Tuning a minibinder against a Sulfuriferula CYTH domain protein

The surface this binder covers is a patchwork of strands, loops and helices on a CYTH domain-containing protein from Sulfuriferula. It offers nonpolar side chains to lean against, exposed backbone for hydrogen bonds, and polar groups such as arginine and histidine.

Target sequence: MTMTTEIELKLKIDPADVNLLLQQPVLIAAGEPHRRLLVSRYFDTPALELMARHAALRVRRIGQQWIQTVKIGGTAVNGLHTRPEWEIPVPDDQPHPELFTEPAVRAVLQEHITSRLQAVFQTEFWRSTWLIDFHDSRIEVALDQGEVGSLRRSEPICEVELELKSGNAEALTALADLLSRHIALMPDSVSKAQRGYALYRAQHAISS

Starting binder, a helical design of 73 residues: MRSRSDDDEESDEFLEELYVMAAEYLEEHGDSPEGEERYEELMELIQEFLKAMVSGDVDIDEFREEFEELLDE

This is the structural model for those sequences.
């Protein structure tokens, strides 16, 4: 199992503008989107020790499969996210950190942390995807609609992600510019996980 | 049609190497305040390397030297 690096441009969209997005010629030409419900629980210690090590651990349901993902590090500049990650199938909705064998992951997921994991926040959203060939690049367009929540608080998710599958990252900006001719799309450097952690921290006394 | 350039492949391999080196450091030193602080510095440098990879203007030798200096402190 090897590290993969996602490169994507994240854009906020007003829910009132979703129908305008769906009418864009480039998406209509791509055909009907593939649509899936993604339900994810994020795990950390009560003191957020994984977050402190620049890591996020999640277990996500996709259809009848459970996928465990860890992301370590990464950058986000002007909505462009670059995130190294490791994924492995798991048998159920609980974390199985011992199944990761990679040195980078094992160093972060040590037993003194993993023995105290609990669910700290969750996301639940519908993802609609189109696969687009654009400017010598292959881009997956995703529209995510749902919410992120922790305990008694939640926030809506309504965002577009342009993920580079092959080619050049400049194509992401160019596609965003094309889509933005009639729709306000705002680059967003805050990830879903960062929003979840913020909701958790606002409800718990976590020192800086 | 050409596949990914040799520079892209070399950068991907170096990124994985940086993560392994930072992991080895954390495993050996991660339970001390000094080790945690240095791990943070190593991760910040990896973050800068990721930015350079995306911009397409990366100097692997320069990053390697800087990374190794942090490991030796």
């Amino acid at each position: 199992m090897t590290m993969t690096t996602e490169i994507e441009l994240k854009l906020k969209i007003d829910p009132a503008d979703v129908n305008l997005l769906l009418q864009q010629p480039v998406l209509i030409a791509a055909g009907e989107p593939h649509r899936r419900l993604l339900v994810s629980r994020y795990f950390d210690t009560p003191a957020l020790e994984l977050m402190a090590r620049h890591a996020a651990l999640r277990v996500r349901r996709i259809g009848q499969q459970w996928i465990q993902t860890v992301k370590i590090g990464g950058t986000a500049v002007n909505g462009l996210h670059t995130r190294p990650e490791w994924e492995i199938p798991v048998p159920d909705d609980q974390p199985h950190p011992e199944l990761f064998t990679e040195p980078a992951v094992r160093a972060v997921l040590q037993e003194h942390i993993t023995s105290r994991l609990q669910a700290v926040f969750q996301t639940e959203f519908w993802r609609s995807t189109w696969l687009i060939d654009f400017h010598d690049s292959r881009i997956e367009v995703a529209l995510d609609q749902g919410e992120v929540g922790s305990l008694r608080r939640s926030e809506p998710i309504c965002e577009v992600e342009l993920e580079l599958k092959s080619g050049n990252a400049e194509a992401l900006t160019a596609l965003a510019d094309l889509l933005s001719r009639h729709i306000a799309l705002m680059p967003d450097s805050v990830s879903k996980a960062q929003r979840g952690y913020a909701l958790y921290r606002a409800q718990h006394a976590i020192s800086s | 049609m050409r596949s990914r350039s040799d520079d892209d492949e070399e950068s991907d391999e170096f990124l994985e190497e940086l993560y392994v080196m930072a992991a080895e450091y954390l495993e050996e030193h991660g339970d001390s305040p000094e080790g945690e602080e240095r791990y943070e510095e190593l991760m910040e440098l990896i973050q800068e390397f990721l930015k350079a990879m995306v911009s397409g203007d990366v100097d692997i030798d320069e990053f390697r030297e800087e990374f190794e200096e942090l490991l030796d402190e």

The structures and outcomes described here are all computational predictions, judged at the interface and not measured.

At the start, the binder's first helix sets Leu15 and Glu16 against target Met3, while its Tyr19 nestles among target Met3, Ile72, Pro84, Trp86 and Ala104. The second helix runs from target Arg53 and His54 across to target Thr75 and Thr82. Each step makes one mutation in the baseline, the best binder so far, and only an improvement is carried forward.

Problem: What is the expected affinity change when Glu16 mutates to Leu?

Solution: A large predicted decrease. In the first helix, Glu16 rests against target Met3; leucine keeps that contact and adds target Trp86. The contacts alone don't explain the loss, though the position may favor a charged, water-friendly side chain. Glu16 stays.

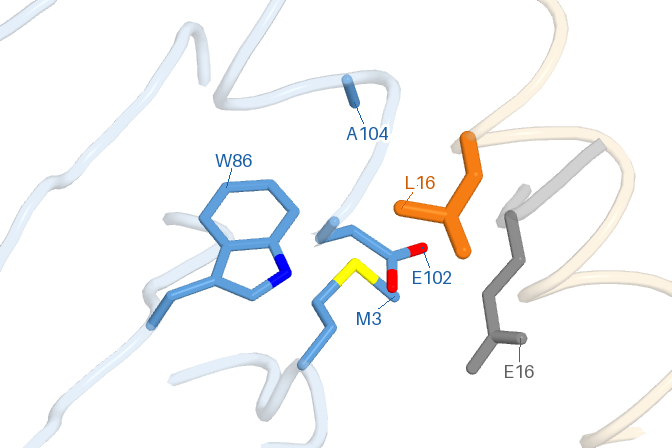
Glu16 to Leu, with the old side chain in gray, the new one in orange, and target Met3, Trp86, Glu102 and Ala104 in blue. Dashes in these pictures mark polar contacts in a single prediction; some don't hold up in repeat predictions, and the text doesn't count them.

Problem: Is the Glu40 to Lys variant predicted to be a stronger binder?

Solution: No, it is predicted to be weaker. Glu40, in the second helix, lies against target His54 and hydrogen-bonds to it. Lysine only grazes target Ala52 and His54, and binder Leu50 shifts from target Thr75 to Thr82. Losing the carboxylate that partners the histidine is a likely cause.

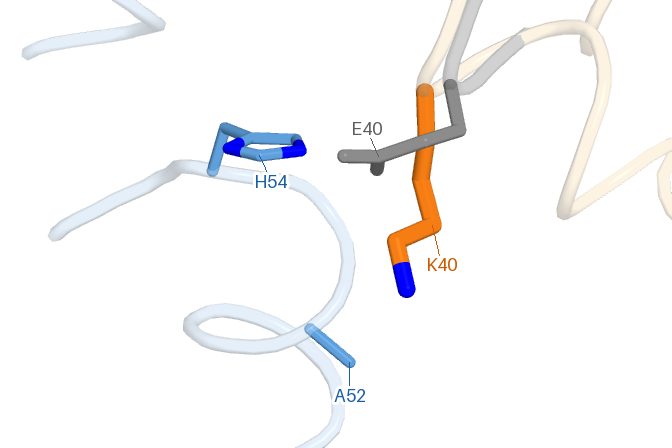
Glu40 to Lys beside target Ala52 and His54.

Problem: Before Glu40 to Ala goes on the order sheet, is it expected to hurt binding?

Solution: Yes, predicted binding probably suffers. Alanine has no lasting contact with the target, so the hydrogen bond to target His54 disappears, and binder Leu50 again leaves target Thr75. Though less certain, this result also suggests that the bond is useful. The baseline keeps Glu40.

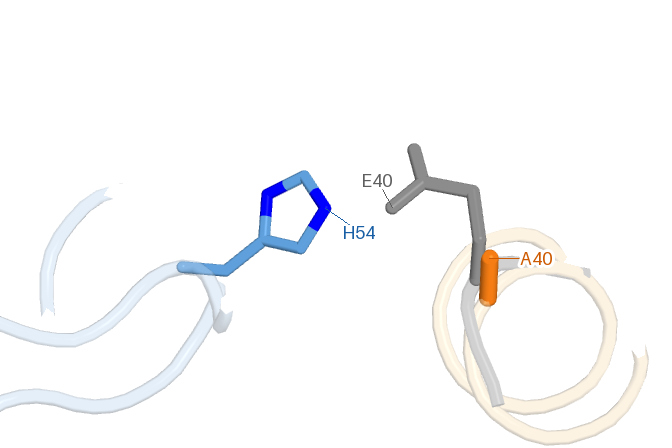
Glu40 to Ala beside target His54.

Problem: True or false: compared with the baseline, Asp72 to Asn changes predicted binding very little.

Solution: False; predicted binding deteriorates. The mutation removes a negative charge near the end of the third helix, where neither side chain holds a contact with the target. The contacts offer no explanation, and Asp72 stays.

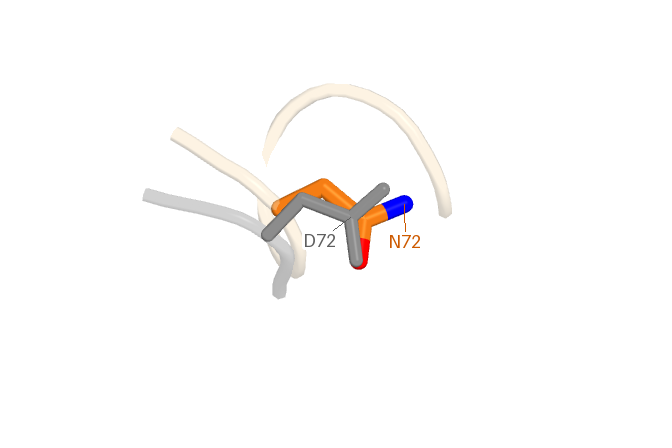
Asp72 to Asn, with no target residue close enough to draw.

Problem: How does the Glu27 to Val variant fare in the predictions compared with the baseline?

Solution: It fares far worse. Glu27, in the first helix, only brushes target Ala107 and Gln110. With valine the binder adopts a different pose, in which Val27 meets target Arg153, Ala202 and Gln203 and its backbone hydrogen-bonds to that arginine. The glutamate may help favor the original placement, and valine's branched shape is also less suited to a helix. The mutation is dropped.

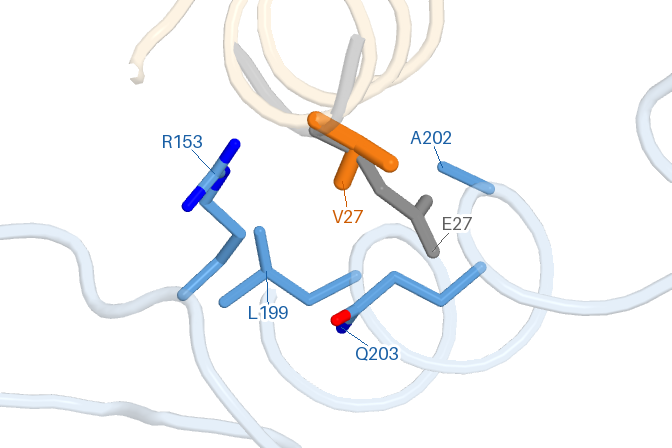
Glu27 to Val, with the old binder laid onto the new pose, near target Arg153, Leu199, Ala202 and Gln203.

Problem: What affinity change is expected from Gln47 to Ala?

Solution: A predicted increase, and Ala47 joins the baseline. Gln47, in the second helix, hydrogen-bonds to the backbone of target Gly74 and leans on target Thr75. Alanine hardly reaches either, and binder Leu50 trades target Thr75 for Thr82. Glutamine's bond may not repay the cost of immobilizing a flexible polar side chain, while small, helix-friendly alanine may let the surfaces settle together.

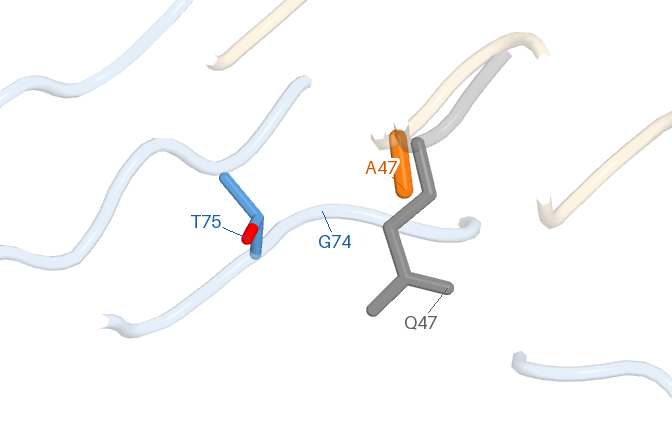
Gln47 to Ala beside target Gly74 and Thr75.

Problem: Does Val54 to Pro make a stronger binder in the model?

Solution: No, modelled binding is weaker. Val54, in the second helix, sits against target Thr82, whereas proline meets target Ile7 and Leu80. Binder Leu50 regains target Thr75, but binder Leu26 and Tyr39 lose target Val108 and Arg53, respectively. Proline lacks the backbone NH that helices use for hydrogen bonding, so a local distortion may spread along the interface. Val54 stays.

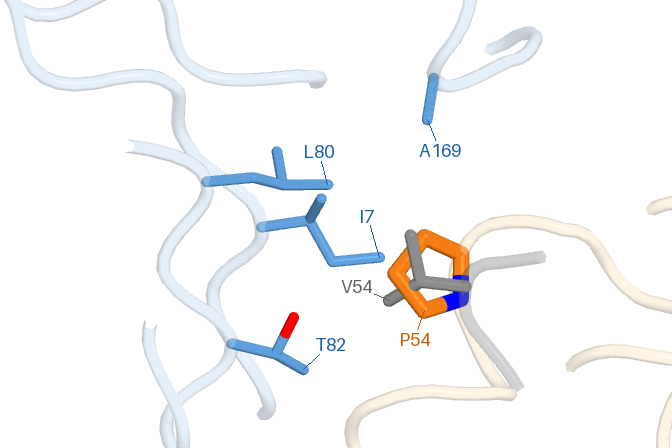
Val54 to Pro among target Ile7, Leu80, Thr82 and Ala169.

Problem: Before ordering Glu16 to Trp, should we expect it to hurt binding?

Solution: Yes, predicted binding suffers badly. Tryptophan exchanges the glutamate's contact with target Met3 for target Met1, Glu102 and Pro103, and binder Lys51 loses target Val77. Two quite different hydrophobic replacements both do poorly, which suggests that the polarity or charge of Glu16 matters. It remains in the baseline.

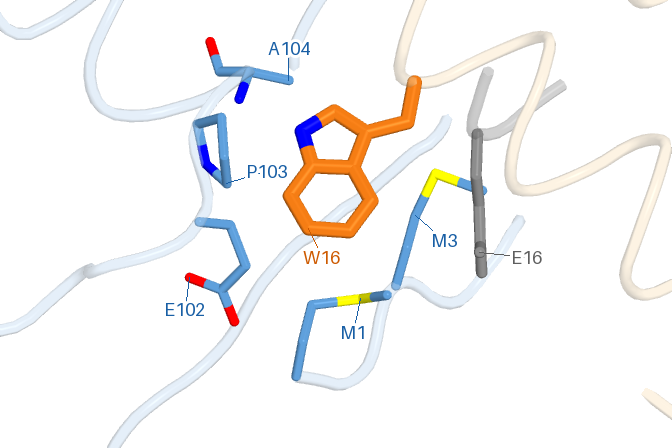
Glu16 to Trp near target Met1, Met3, Glu102, Pro103 and Ala104.

Problem: True or false: Arg4 to Phe makes little difference to computed binding.

Solution: True. Arg4, in the binder's opening loop, skims target Gly167, while phenylalanine settles against target Ile7. The hydrophobic pairing is reasonable, but ordering a potentially mobile loop may cost as much as the contact returns. The baseline is unchanged.

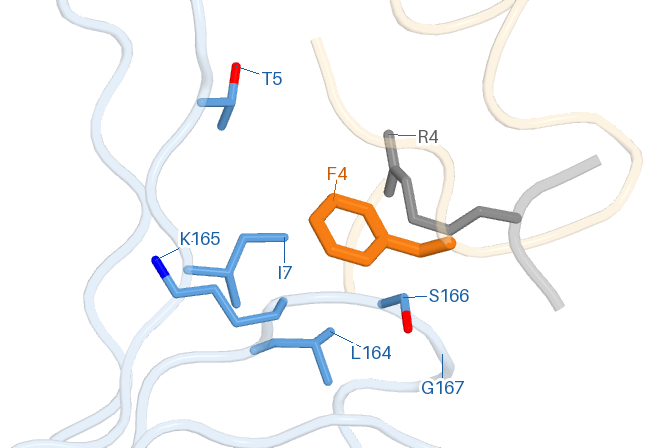
Arg4 to Phe near target Thr5, Ile7 and the stretch from Leu164 to Gly167.

Problem: How is Ser3 to Thr predicted to fare against the baseline?

Solution: About equally. Ser3, in the same loop, lightly touches target Gly167 and Asn168, and threonine has no consistent partner. Such glancing contacts appear to contribute little, and Ser3 stays.

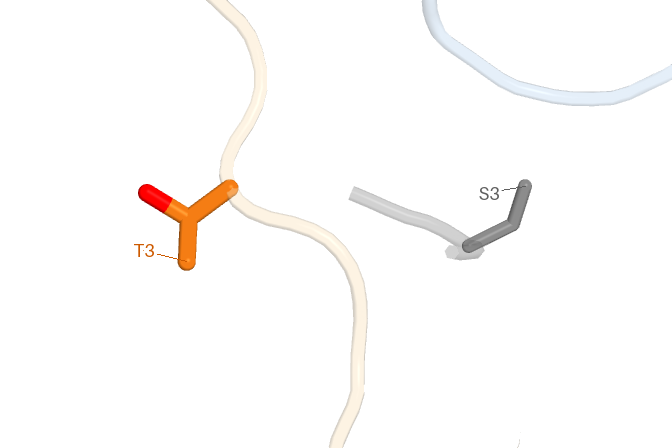
Ser3 to Thr, with the old binder laid onto the new pose and no target residue near enough to show.

Problem: What is the expected affinity change for Tyr39 to Glu?

Solution: A large predicted decrease. Tyr39, in the second helix, lies against target Arg53. Glutamate keeps that contact and adds a salt bridge, but binder Leu26 loses target Arg53, Ala107 and Val108. The aromatic ring seems to support the surrounding packing in a way that a charge pair cannot replace. Tyr39 is retained.

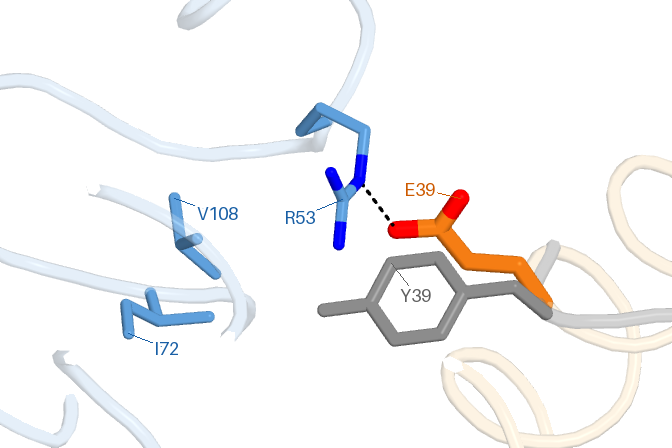
Tyr39 to Glu with target Arg53, Ile72 and Val108.

Problem: Is the Leu26 to Tyr variant expected to bind more strongly?

Solution: Yes, it is predicted to be stronger, and Tyr26 joins Ala47 in the baseline. Leu26, in the first helix, touches target Arg53, Ala107 and Val108; tyrosine keeps only the arginine. Elsewhere, binder Asp12, Tyr19 and Val20 gain target Met3, Gly73 and Pro103, respectively. Binder Tyr19 loses target Trp86, and both it and binder Ala23 lose target Ala104. An aromatic ring suits arginine's flat, charged end, so the gain may come from that pairing, from the resettled helix, or from both.

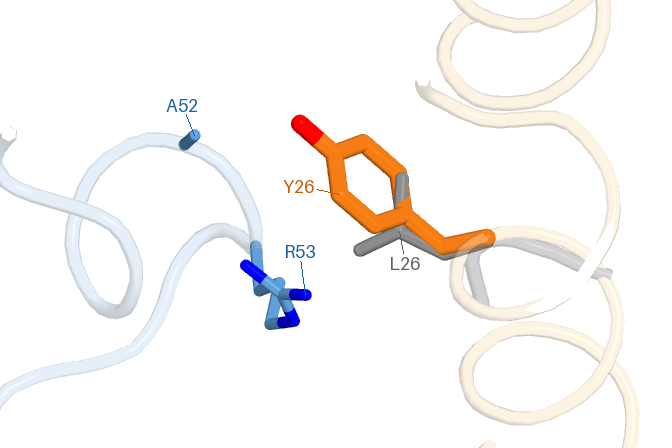
Leu26 to Tyr, with the old binder laid onto the new pose, beside target Ala52 and Arg53.

Problem: If Val20 to Tyr goes on the order sheet, is binding expected to suffer?

Solution: No, the prediction is essentially neutral. Both side chains reach from the first helix to target Pro103, Ala104 and Ala107, and binder Met1 picks up target Asp136. Valine apparently covers this small nonpolar patch well enough, and it stays.

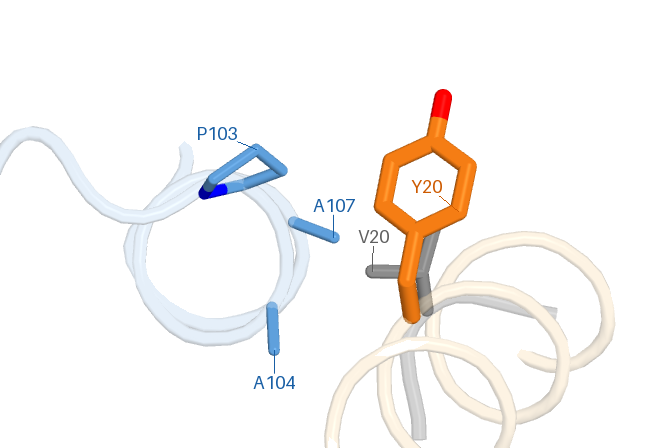
Val20 to Tyr against target Pro103, Ala104 and Ala107.

Problem: True or false: Glu36 to Ala leaves predicted binding close to the baseline.

Solution: True. Neither residue at this second-helix position makes a stable contact with the target, which probably explains why the charge is dispensable. The mutation is not carried forward.

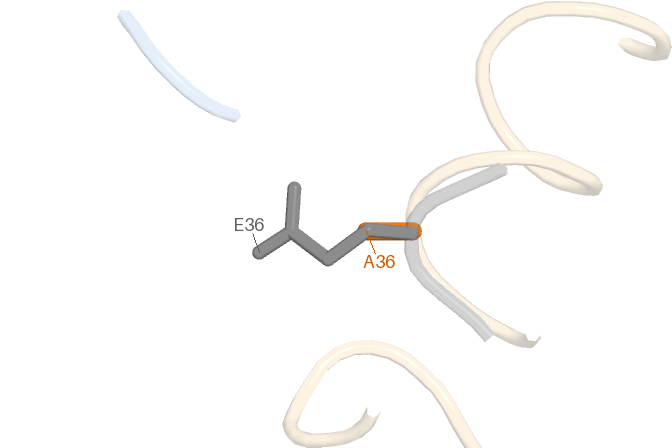
Glu36 to Ala, with no target residue within drawing distance.

Problem: How does Asp12 to Asn fare in the model?

Solution: About as well as the baseline. Both side chains rest on target Met3 from the first helix. They are similar in shape, and contact with a methionine presumably has little need of a charge. Asp12 stays.

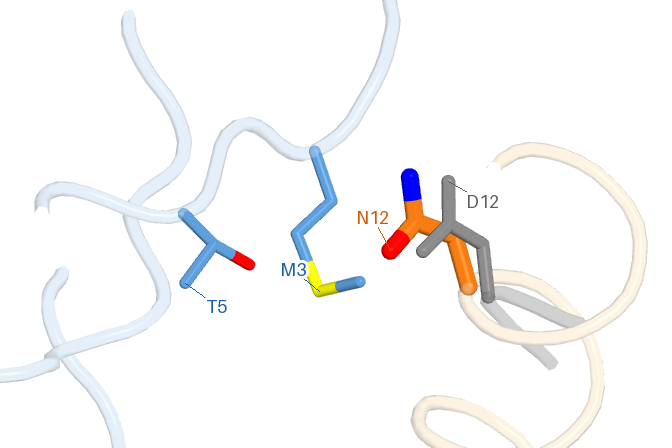
Asp12 to Asn beside target Met3 and Thr5.

Problem: What change in affinity is expected from Ser5 to Glu?

Solution: None to speak of is predicted. Neither residue engages the target from the binder's opening loop, so the added charge seems to have no partner. The baseline keeps Ser5.

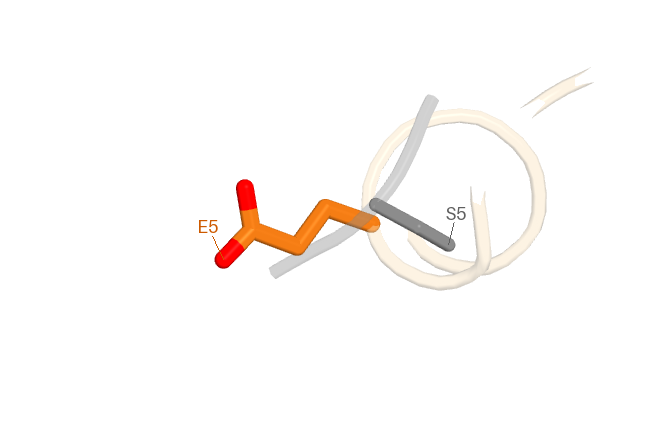
Ser5 to Glu, with no target residue close enough to appear.

Problem: Is Val20 to Met predicted to strengthen binding?

Solution: No, it is expected to bind about as well. Methionine keeps target Pro103 and Ala104 but misses target Ala107, and binder Tyr19 loses its hydrogen bond to the backbone of target Ile72. The contacts don't show what offsets these losses. The position seems tolerant of larger side chains, but Val20 remains.

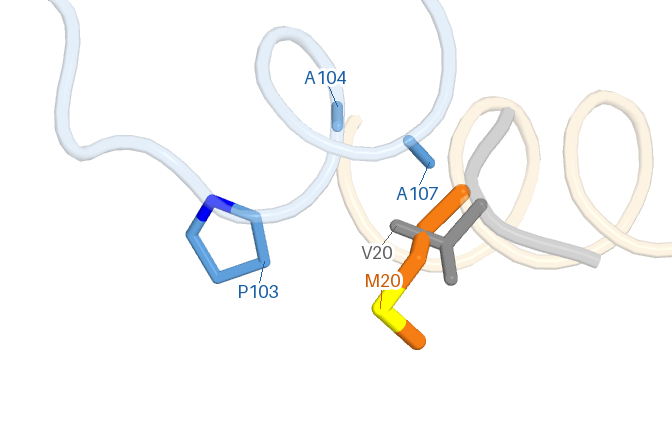
Val20 to Met near target Pro103, Ala104 and Ala107.

Problem: Before Glu40 to Asp is ordered, do the predictions say it hurts binding?

Solution: No, its computed effect is essentially neutral. The shorter aspartate still hydrogen-bonds to target His54, while binder Tyr26 gains target Ala52 and binder Tyr39 gains target His54. Set beside the lysine and alanine steps, this suggests that the carboxylate matters more than side-chain length. Glu40 stays.

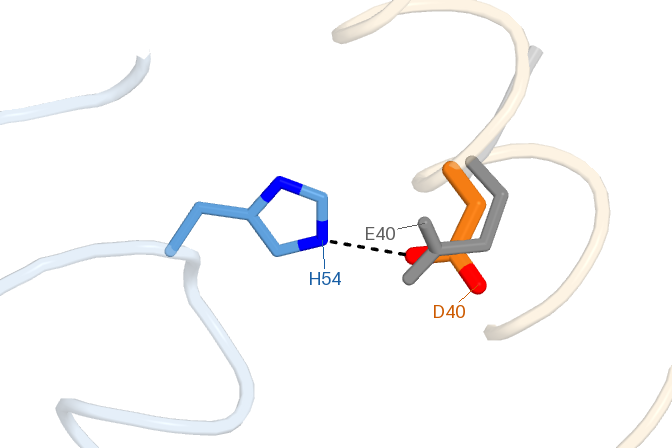
Glu40 to Asp beside target His54.

The best design overall carries two mutations, Gln47 to Ala and Leu26 to Tyr. It is predicted to bind far better than the starting design, and its interface is modelled with confidence.

Final binder sequence: MRSRSDDDEESDEFLEELYVMAAEYYEEHGDSPEGEERYEELMELIAEFLKAMVSGDVDIDEFREEFEELLDE

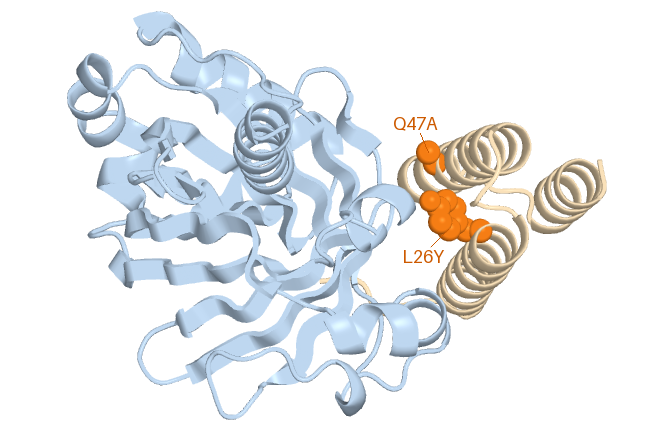
The whole final complex, with the target in pale blue, the binder in pale orange and the side chains that differ from the start as orange spheres.

The predictions favor a binder that lays two helices across this surface and gives target Arg53 aromatic company. Binder Tyr26 and Tyr39 both lie against that arginine, with Tyr39 also hydrogen-bonding to its backbone. Acidic residues are favored nearby. In the final model, binder Glu27 forms a salt bridge with target Arg53 and a hydrogen bond with target His112, and either Glu or Asp at binder position 40 can partner target His54.

Elsewhere, the modelled interface relies mostly on packing. Binder Tyr19 covers target Ile72, Gly73 and Pro84, and binder Leu50 covers target Gly74, Thr82 and Pro84, though neither is tested by mutation. The predictions prefer small alanine to glutamine at binder position 47, facing target Gly74 and Thr75. They accept Val, Tyr or Met at binder position 20, over target Pro103 and Ala104.

In the binder, they disfavor bulky hydrophobic replacements for Glu16, valine at 27, glutamate at 39, lysine and probably alanine at 40, proline at 54 and, for unclear reasons, asparagine at 72. The mutations tried in the opening loop make little difference. A new salt bridge or hydrophobic contact is no guarantee of better predicted binding on this target, especially when neighboring packing is lost along the way.